# Mutating a minibinder against MraZ

The target was the transcriptional regulator MraZ from Veillonellaceae. Its site consisted mainly of helices and loops, including the C-terminal tail, and combined hydrophobic patches with charged residues.

Target sequence: MFMNEYSHTIDTKGRMILPAKFREELGESFILAPGLDSCLCIYPRERWDAMIEKLQKLPFTKKDVRQLRRYLIGKSTEMECDKQGRILIPAHLRTLAKLKKNARIIGTGSTIEIWSSEVLKEQETESQPIDELAESLDMPMDFDF

Starting 81-residue binder: GSSGGGGISEAEMLDLEIEMTILTLLLIFFVMKRRKLEEALATDKNLSPEQRKNAEDNLKEAIASIAKTKALMAETAEKMQ

Modelled complex:
């Protein structure tokens, strides 16, 4: 169970320390993925696998499931911490979450969220419907008319 | 109060949380699809009649999928209480 909030910096290569309590709970490898609103999420491997499996069982078309898988899996990265307890956040995910130098790392129970300190401050002072937040994301979706 | 049934197990709660997470991702996906289709229909003057009809049909599908996703989320949330 992931609890508490921490603040860390992201270095010029995109590396950030992951809190020790979170590393202990995550296991050897885990998934860094786009979050639900202008953030990133870290999922334990087992939870990620269960999410992907459940997606296949929901009553949606195979086309829609394939498109979501392409976006979600295609933008996600399996990773481990280095010997110093750091993760390397890929540039495309730093751009998606508007991460600069200052990050807040938040345990939300079953997952971990990584936020830009500036974006999180805006979220606390401005309430947005999820459809407005989804529009602000730059998701590459290919479709033909 | 209600005469609630027996408690929900930790395993059942975890399954509902996983379902809620993937349903929320689907909602974001369908909302973005809807918005891109709406924008295309509103601003792209070079759509052929066939392309416009296809975009309109896909828009109807996205709207229906948003509604289905929201209904499933409401059911899942109710089970988590």
């Amino acid at each position: 169970m992931f609890m508490n909030e921490y603040s860390h910096t992201i270095d010029t290569k995109g590396r950030m320390i992951l809190p020790a309590k979170f590393r202990e709970e995550l296991g050897e490898s885990f998934i860094l993925a786009p979050g639900l609103d202008s953030c990133l999420c870290i999922y334990p491997r087992e939870r990620w696998d269960a999410m992907i499996e459940k997606l296949q069982k929901l009553p949606f078309t195979k086309k829609d499931v394939r498109q979501l898988r392409r976006y979600l899996i295609g933008k996600s990265t399996e990773m481990e911490c280095d010997k110093q307890g750091r993760i390397l956040i890929p540039a495309h995910l730093r751009t998606l979450a508007k991460l600069k130098k200052n990050a807040r790392i938040i345990g939300t129970g079953s997952t971990i969220e990584i936020w830009s300190s500036e974006v999180l401050k805006e979220q606390e002072t401005e309430s947005q419907p999820i459809d407005e937040l989804a529009e602000s994301l730059d998701m590459p979706m290919d479709f033909d008319f | 109060g209600s005469s609630g049934g027996g408690g929900i197990s930790e395993a059942e709660m975890l399954d509902l949380e996983i379902e809620m997470t993937i349903l929320t991702l689907l909602l974001i996906f369908f909302v973005m699809k809807r918005r891109k289709l709406e924008e295309a229909l509103a601003t792209d003057k070079n759509l052929s009649p066939e392309q416009r009809k296809n975009a309109e049909d896909n828009l109807k599908e996205a709207i229906a999928s948003i509604a289905k996703t929201k209904a499933l989320m409401a059911e899942t949330a109710e089970k988590m209480q």

The binder met the site chiefly through its first helix, with support from the second. All structures and outcomes here were computed rather than measured, and real binding may differ. Each candidate was built from and compared with the best design so far, called the reference. Mutations always refer to binder residues.

## 1. I22→F, R35→K and L47→V

The first candidate gave a large predicted loss, and its complex could not be modelled reliably. Binder I22 had rested against target L55 and L58, R35 had paired with target E135, and loop residue 47 had no stable contact. Phenylalanine may have crowded position 22, but no mutation was isolated.

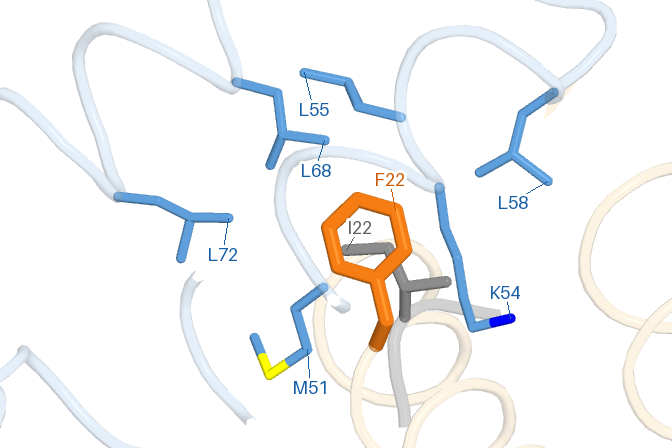
I22→F near target M51, K54, L55 and L58, with the old side chain gray, the new one orange and target residues blue. Each close-up shows one of several predicted models, with close polar atoms joined by dashes; the text counts only contacts that most of the models share.

## 2. I18→M, L26→Q and R34→Q

Predicted affinity decreased sharply, again without a dependable pose. Binder I18 had touched target R47, A50, M51 and K54, and R34 had paired with target D131. Binder L26 had sat among target L55, F60 and L68, where burying a polar amide was plausibly costly.

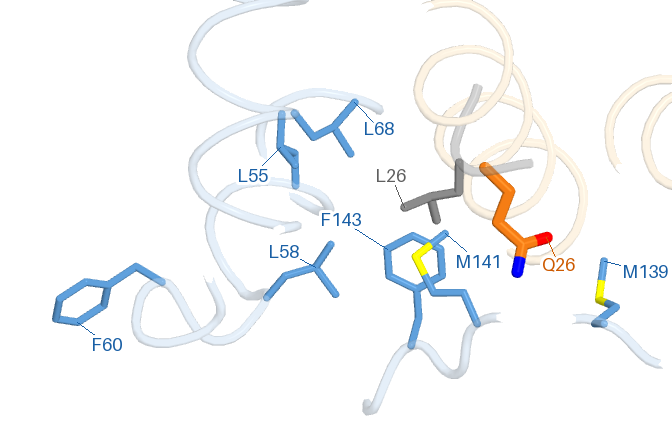
L26→Q near target L55, L58, F60 and L68.

## 3. L26→F

This candidate was a better predicted binder and became the reference. Phenylalanine kept the leucine's contacts with target L55, F60 and L68 and also reached D64 and V65. The larger ring probably filled this mostly hydrophobic pocket more completely.

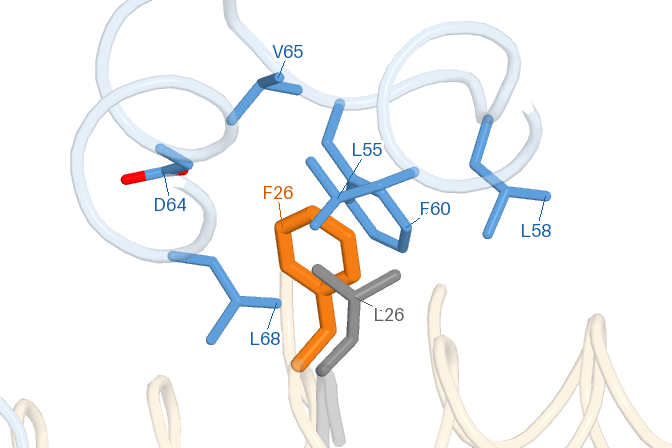
L26→F among target L55, F60, D64, V65 and L68.

## 4. E19→S, F29→L and K68→M

These mutations were expected to reduce affinity greatly, and the binder shifted position. Binder S19 lacked the glutamate's salt bridge to target K54. At position 29, leucine touched target Q67 and L68 but lost D64, M139 and M141. Binder M68 gave up the lysine's hydrogen bond to the backbone of target P59. Any of these changes could have contributed.

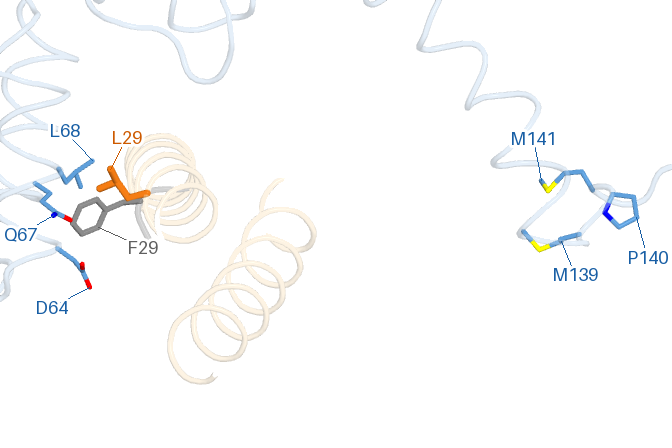
F29→L near target D64, Q67, L68, M139 and M141.

## 5. L72→F

Predicted affinity decreased. On the second helix, binder L72 had touched target P59 and F60, whereas phenylalanine kept only P59. This reference may have depended on the leucine to help cover F60.

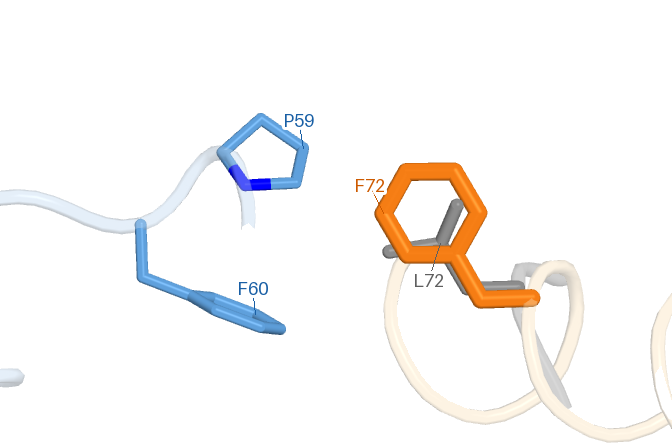
L72→F beside target P59 and F60.

## 6. T21→N, R35→K and L72→A

The result was a much poorer predicted binder. Binder N21 left target L36, which threonine had touched, and only grazed target R47, M51 and S110. Binder K35 retained none of the arginine's interactions with target D131 and E135, and A72 no longer reached target P59 or F60. Contacts thus thinned in several separate regions.

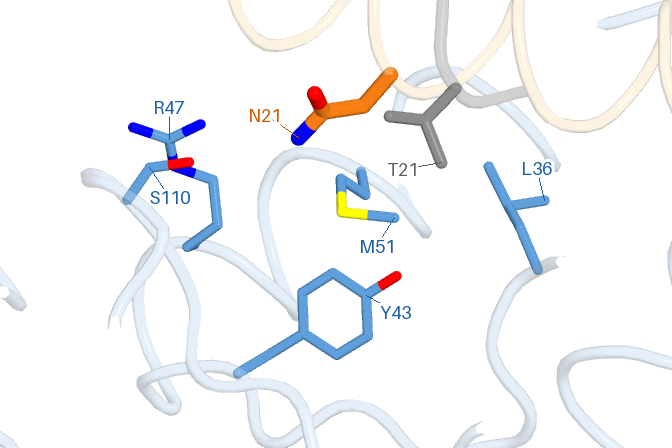
T21→N near target L36, R47, M51 and S110.

## 7. T24→K, F29→M and M32→Q

Together these produced a predicted gain and were carried forward. Binder K24 lay against target L36, as threonine had. Flexible M29 kept target D64, Q67 and M141, exchanging M139 for L68 and F143. At position 32, glutamine hydrogen-bonded to the backbone of target A134 and L137 and touched F143, whereas methionine had only rested against A134, E135 and M141. An amide may suit this stretch of backbone, although its share of the gain was not isolated.

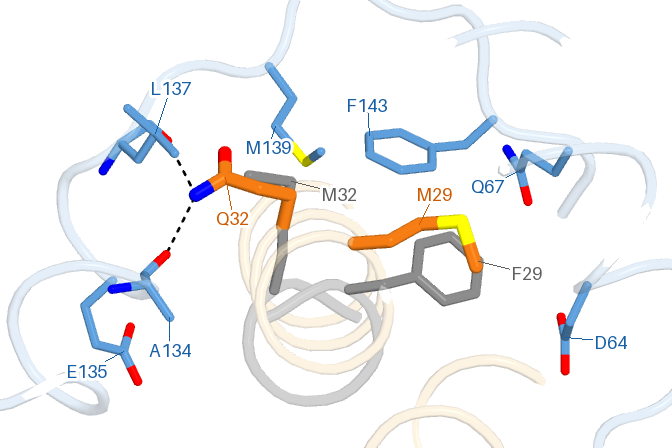
F29→M and M32→Q near target D64, Q67, A134, L137 and F143.

## 8. K24→L, V31→F and T69→S

A large predicted loss followed, with a displaced pose. Binder L24 made only faint contact with target L36, and S69 lost the threonine's contact with target F60. Binder F31 met target L133 instead of A134 and E135, suggesting that the ring was too bulky for the valine's place.

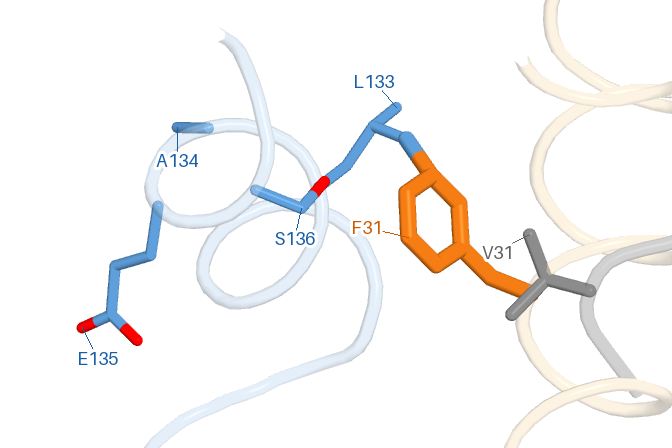
V31→F near target L133, A134 and E135.

## 9. I22→L, K36→F and K68→F

Predicted affinity increased, making this candidate the reference. Binder L22 preserved the contacts with target M51, K54, L55 and L58. Binder F36 added target D144 to the lysine's partners, F143 and F145. Binder F68 gave up a backbone hydrogen bond to target P59 but covered both P59 and F60. Placing rings beside the target's phenylalanines probably helped, though all these mutations arrived together.

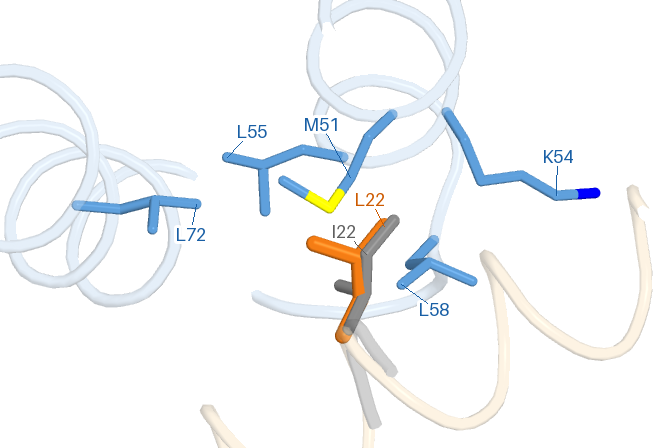
I22→L among target M51, K54, L55 and L58.

## 10. F68→Y

Predicted affinity was essentially unchanged, so the reference stayed. Tyrosine touched target P59 and F60 just as phenylalanine had, and its hydroxyl found no evident partner.

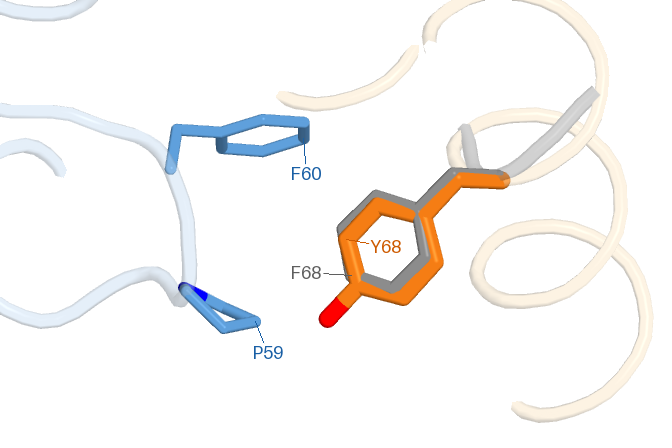
F68→Y beside target P59 and F60.

## 11. E19→R

This charge reversal was predicted to be about neutral and was not kept. Arginine lost the salt bridge to target K54 but still touched target L58. The ion pair therefore appeared dispensable in this reference.

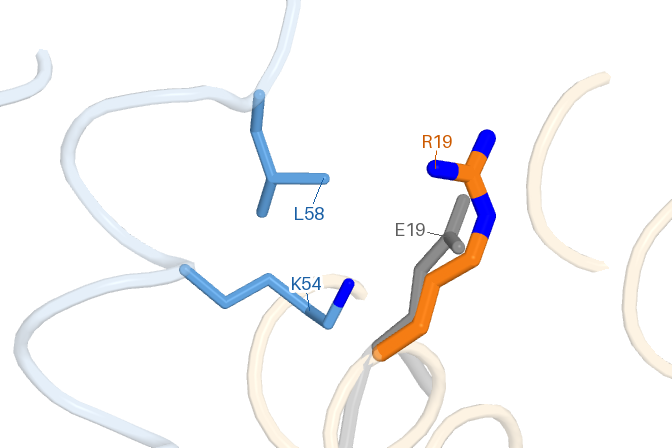
E19→R near target K54 and L58.

## 12. L72→F

On the current reference, this mutation gave neither a clear predicted gain nor a loss, and it was not retained. The ring again lost target F60 and kept P59, but now also reached L58. That contact, or the coverage of target F60 by binder F68, may explain the milder result than in candidate 5.

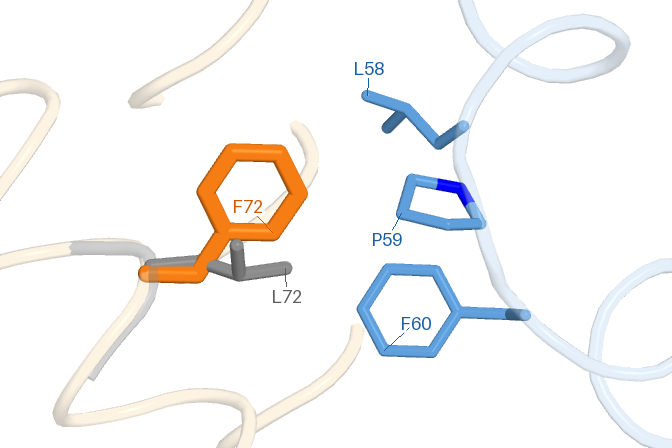
L72→F near target L58, P59 and F60.

## 13. N54→L

The candidate was a comparable predicted binder and was set aside. Leucine settled against target F145, which asparagine had only brushed. Binder F36 and L37 already touched that ring, so further coverage may have been redundant.

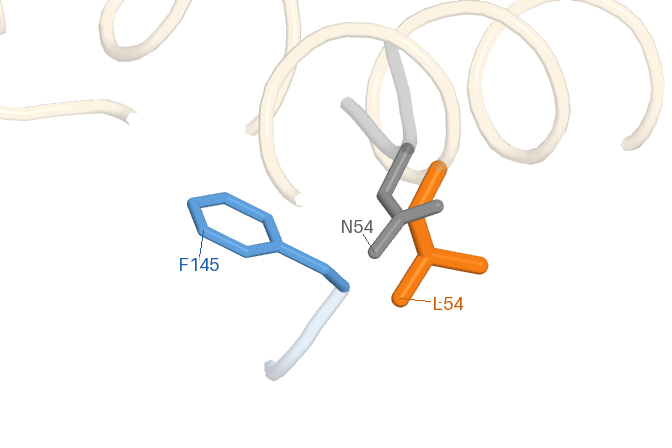
N54→L beside target F145.

## 14. L14→E, K33→W and R34→N

Predicted affinity hardly moved, and the reference stood. Binder E14 replaced a nonpolar contact with target R47 by a salt bridge. Binder W33 removed a positive charge near target K63, kept F143 and hydrogen-bonded to the D144 backbone. Binder N34 lost the arginine's salt bridge to target E135. These effects may have cancelled, or each may have been small.

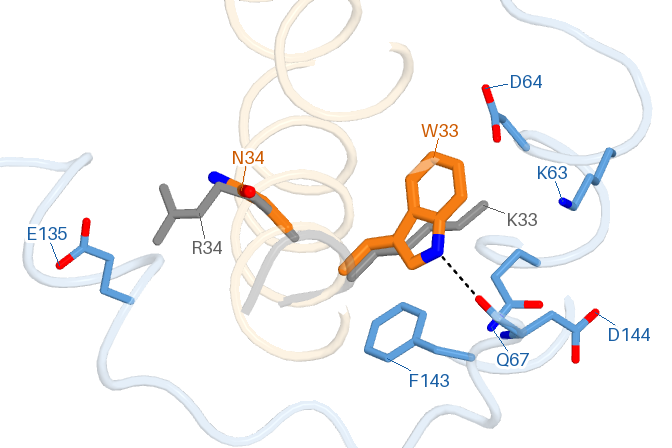
K33→W and R34→N near target K63, E135, F143 and D144.

## 15. L27→F

This mutation was expected to leave affinity much the same and was not adopted. Phenylalanine extended the leucine's contact with target I130 to D131 and A134, while binder L72 lost target F60. The broader contact brought no evident net benefit.

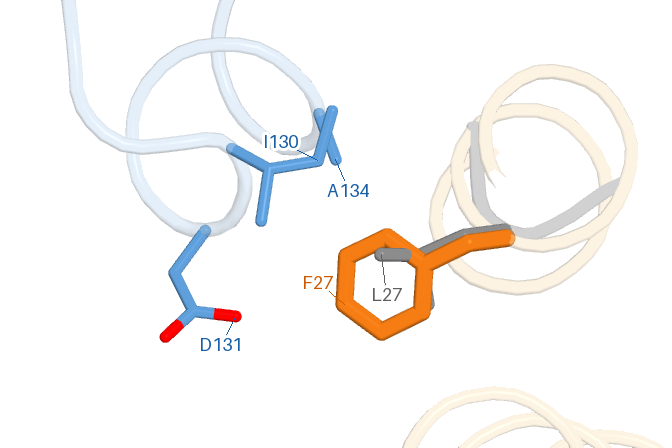
L27→F near target I130, D131 and A134.

## 16. R35→Q

Predicted affinity held about level, leaving the reference in place. Glutamine lost the salt bridge to target E135 but still lay against that residue and hydrogen-bonded to its backbone. Positive charge was apparently unnecessary here.

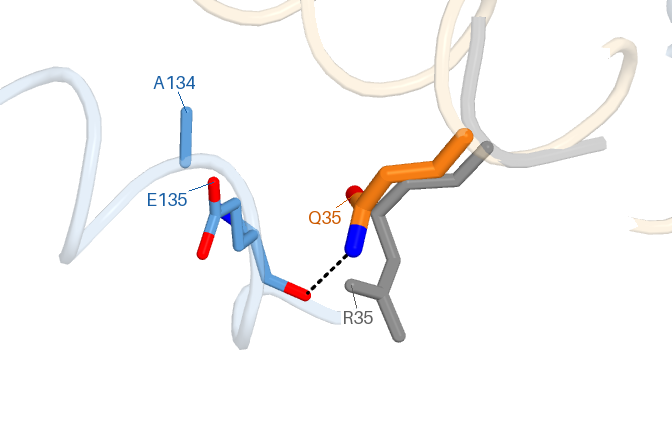
R35→Q near target A134 and E135.

## 17. F30→N, F36→I and D44→L

This combination was a poorer predicted binder. Binder N30 lost target F60 and scarcely reached D64, both previously touched by phenylalanine. Binder I36 kept target F143 but lost D144 and F145, and loop residue 44 lost its faint contact with F145. Removing the aromatic rings was the likeliest cause.

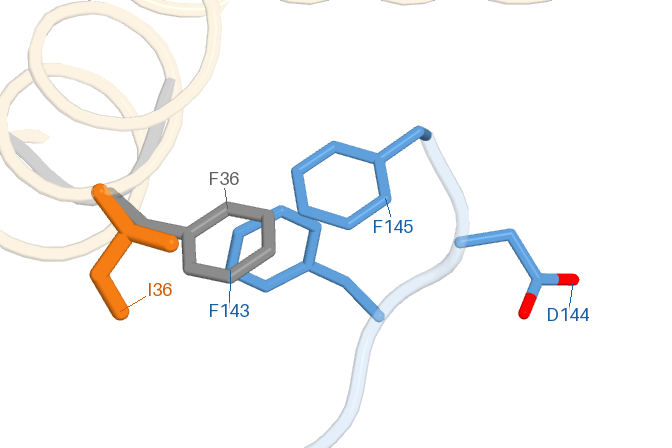
F36→I near target F143, D144 and F145.

## 18. L14→M

No appreciable change in affinity was predicted, and leucine was retained. Methionine only skimmed target R47, which leucine had lain against, suggesting that this peripheral contact mattered little.

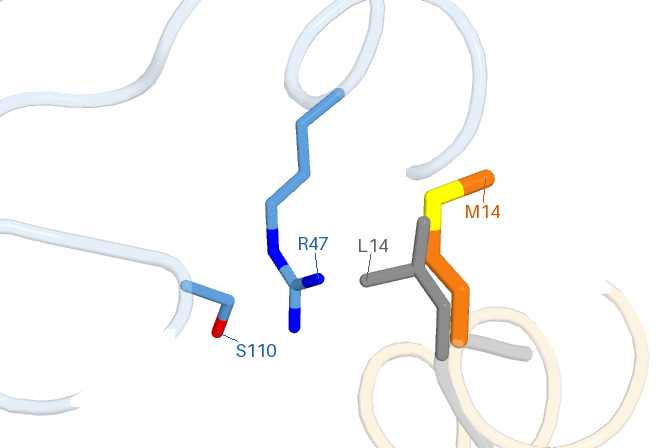
L14→M near target R47 and S110.

## 19. F30→Y, K33→M and N54→L

These mutations caused a large predicted loss, which the contacts did not explain. Binder Y30 kept target F60 and D64 and added a hydrogen bond to D64. Binder M33 kept target F143 while removing the charge near K63, and binder L54 touched target F145. Because N54→L alone had been neutral, suspicion fell on the other mutations or on the combination.

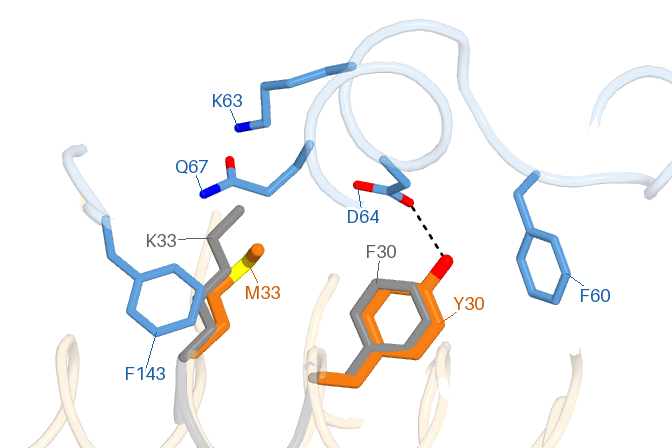
K33→M and F30→Y near target F60, K63, D64 and F143.

## The resulting design

Candidate 9 was the best overall, a far better predicted binder than the starting design, with a confidently modelled interface. It carried I22→L, T24→K, L26→F, F29→M, M32→Q, K36→F and K68→F.

Final sequence: GSSGGGGISEAEMLDLEIEMTLLKLFLIMFVQKRRFLEEALATDKNLSPEQRKNAEDNLKEAIASIAFTKALMAETAEKMQ

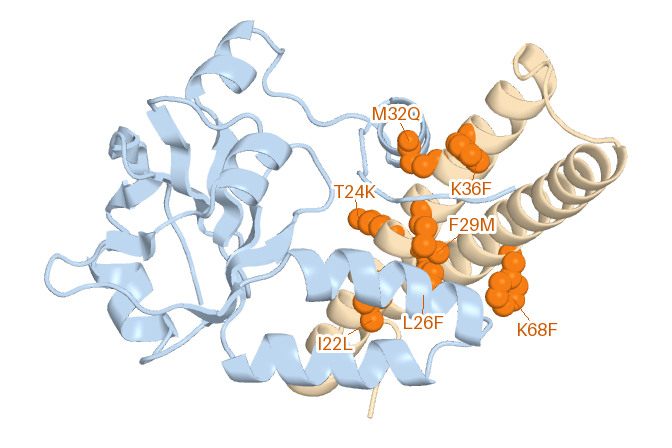
The final complex, with the target pale blue, the binder pale orange and side chains that differ from the start shown as orange spheres.

## What the predictions favor

The predictions favored a hydrophobic face along the first helix. The clearest preference was for phenylalanine at binder position 26, among target L55, F60, V65 and L68. Around it, the best design used aliphatic side chains at binder positions 18, 22, 25 and 28, and phenylalanine at 30. Target P59 and F60 were covered by binder L72 and an aromatic ring at 68, either phenylalanine or tyrosine.

Toward the target's C terminus, the favored combination was flexible methionine at binder position 29, glutamine at 32 for backbone hydrogen bonds, and phenylalanine at 36 against target F143 and F145. These preferences came from grouped mutations. The salt bridges at binder positions 19 and 35 were individually dispensable, and extra contact at 27 or 54 offered no clear gain.

Changes to avoid, also inferred from grouped mutations, were a polar side chain at binder position 26, bulky rings at 22 or 31, replacement of F30, and smaller side chains at 36 or 72.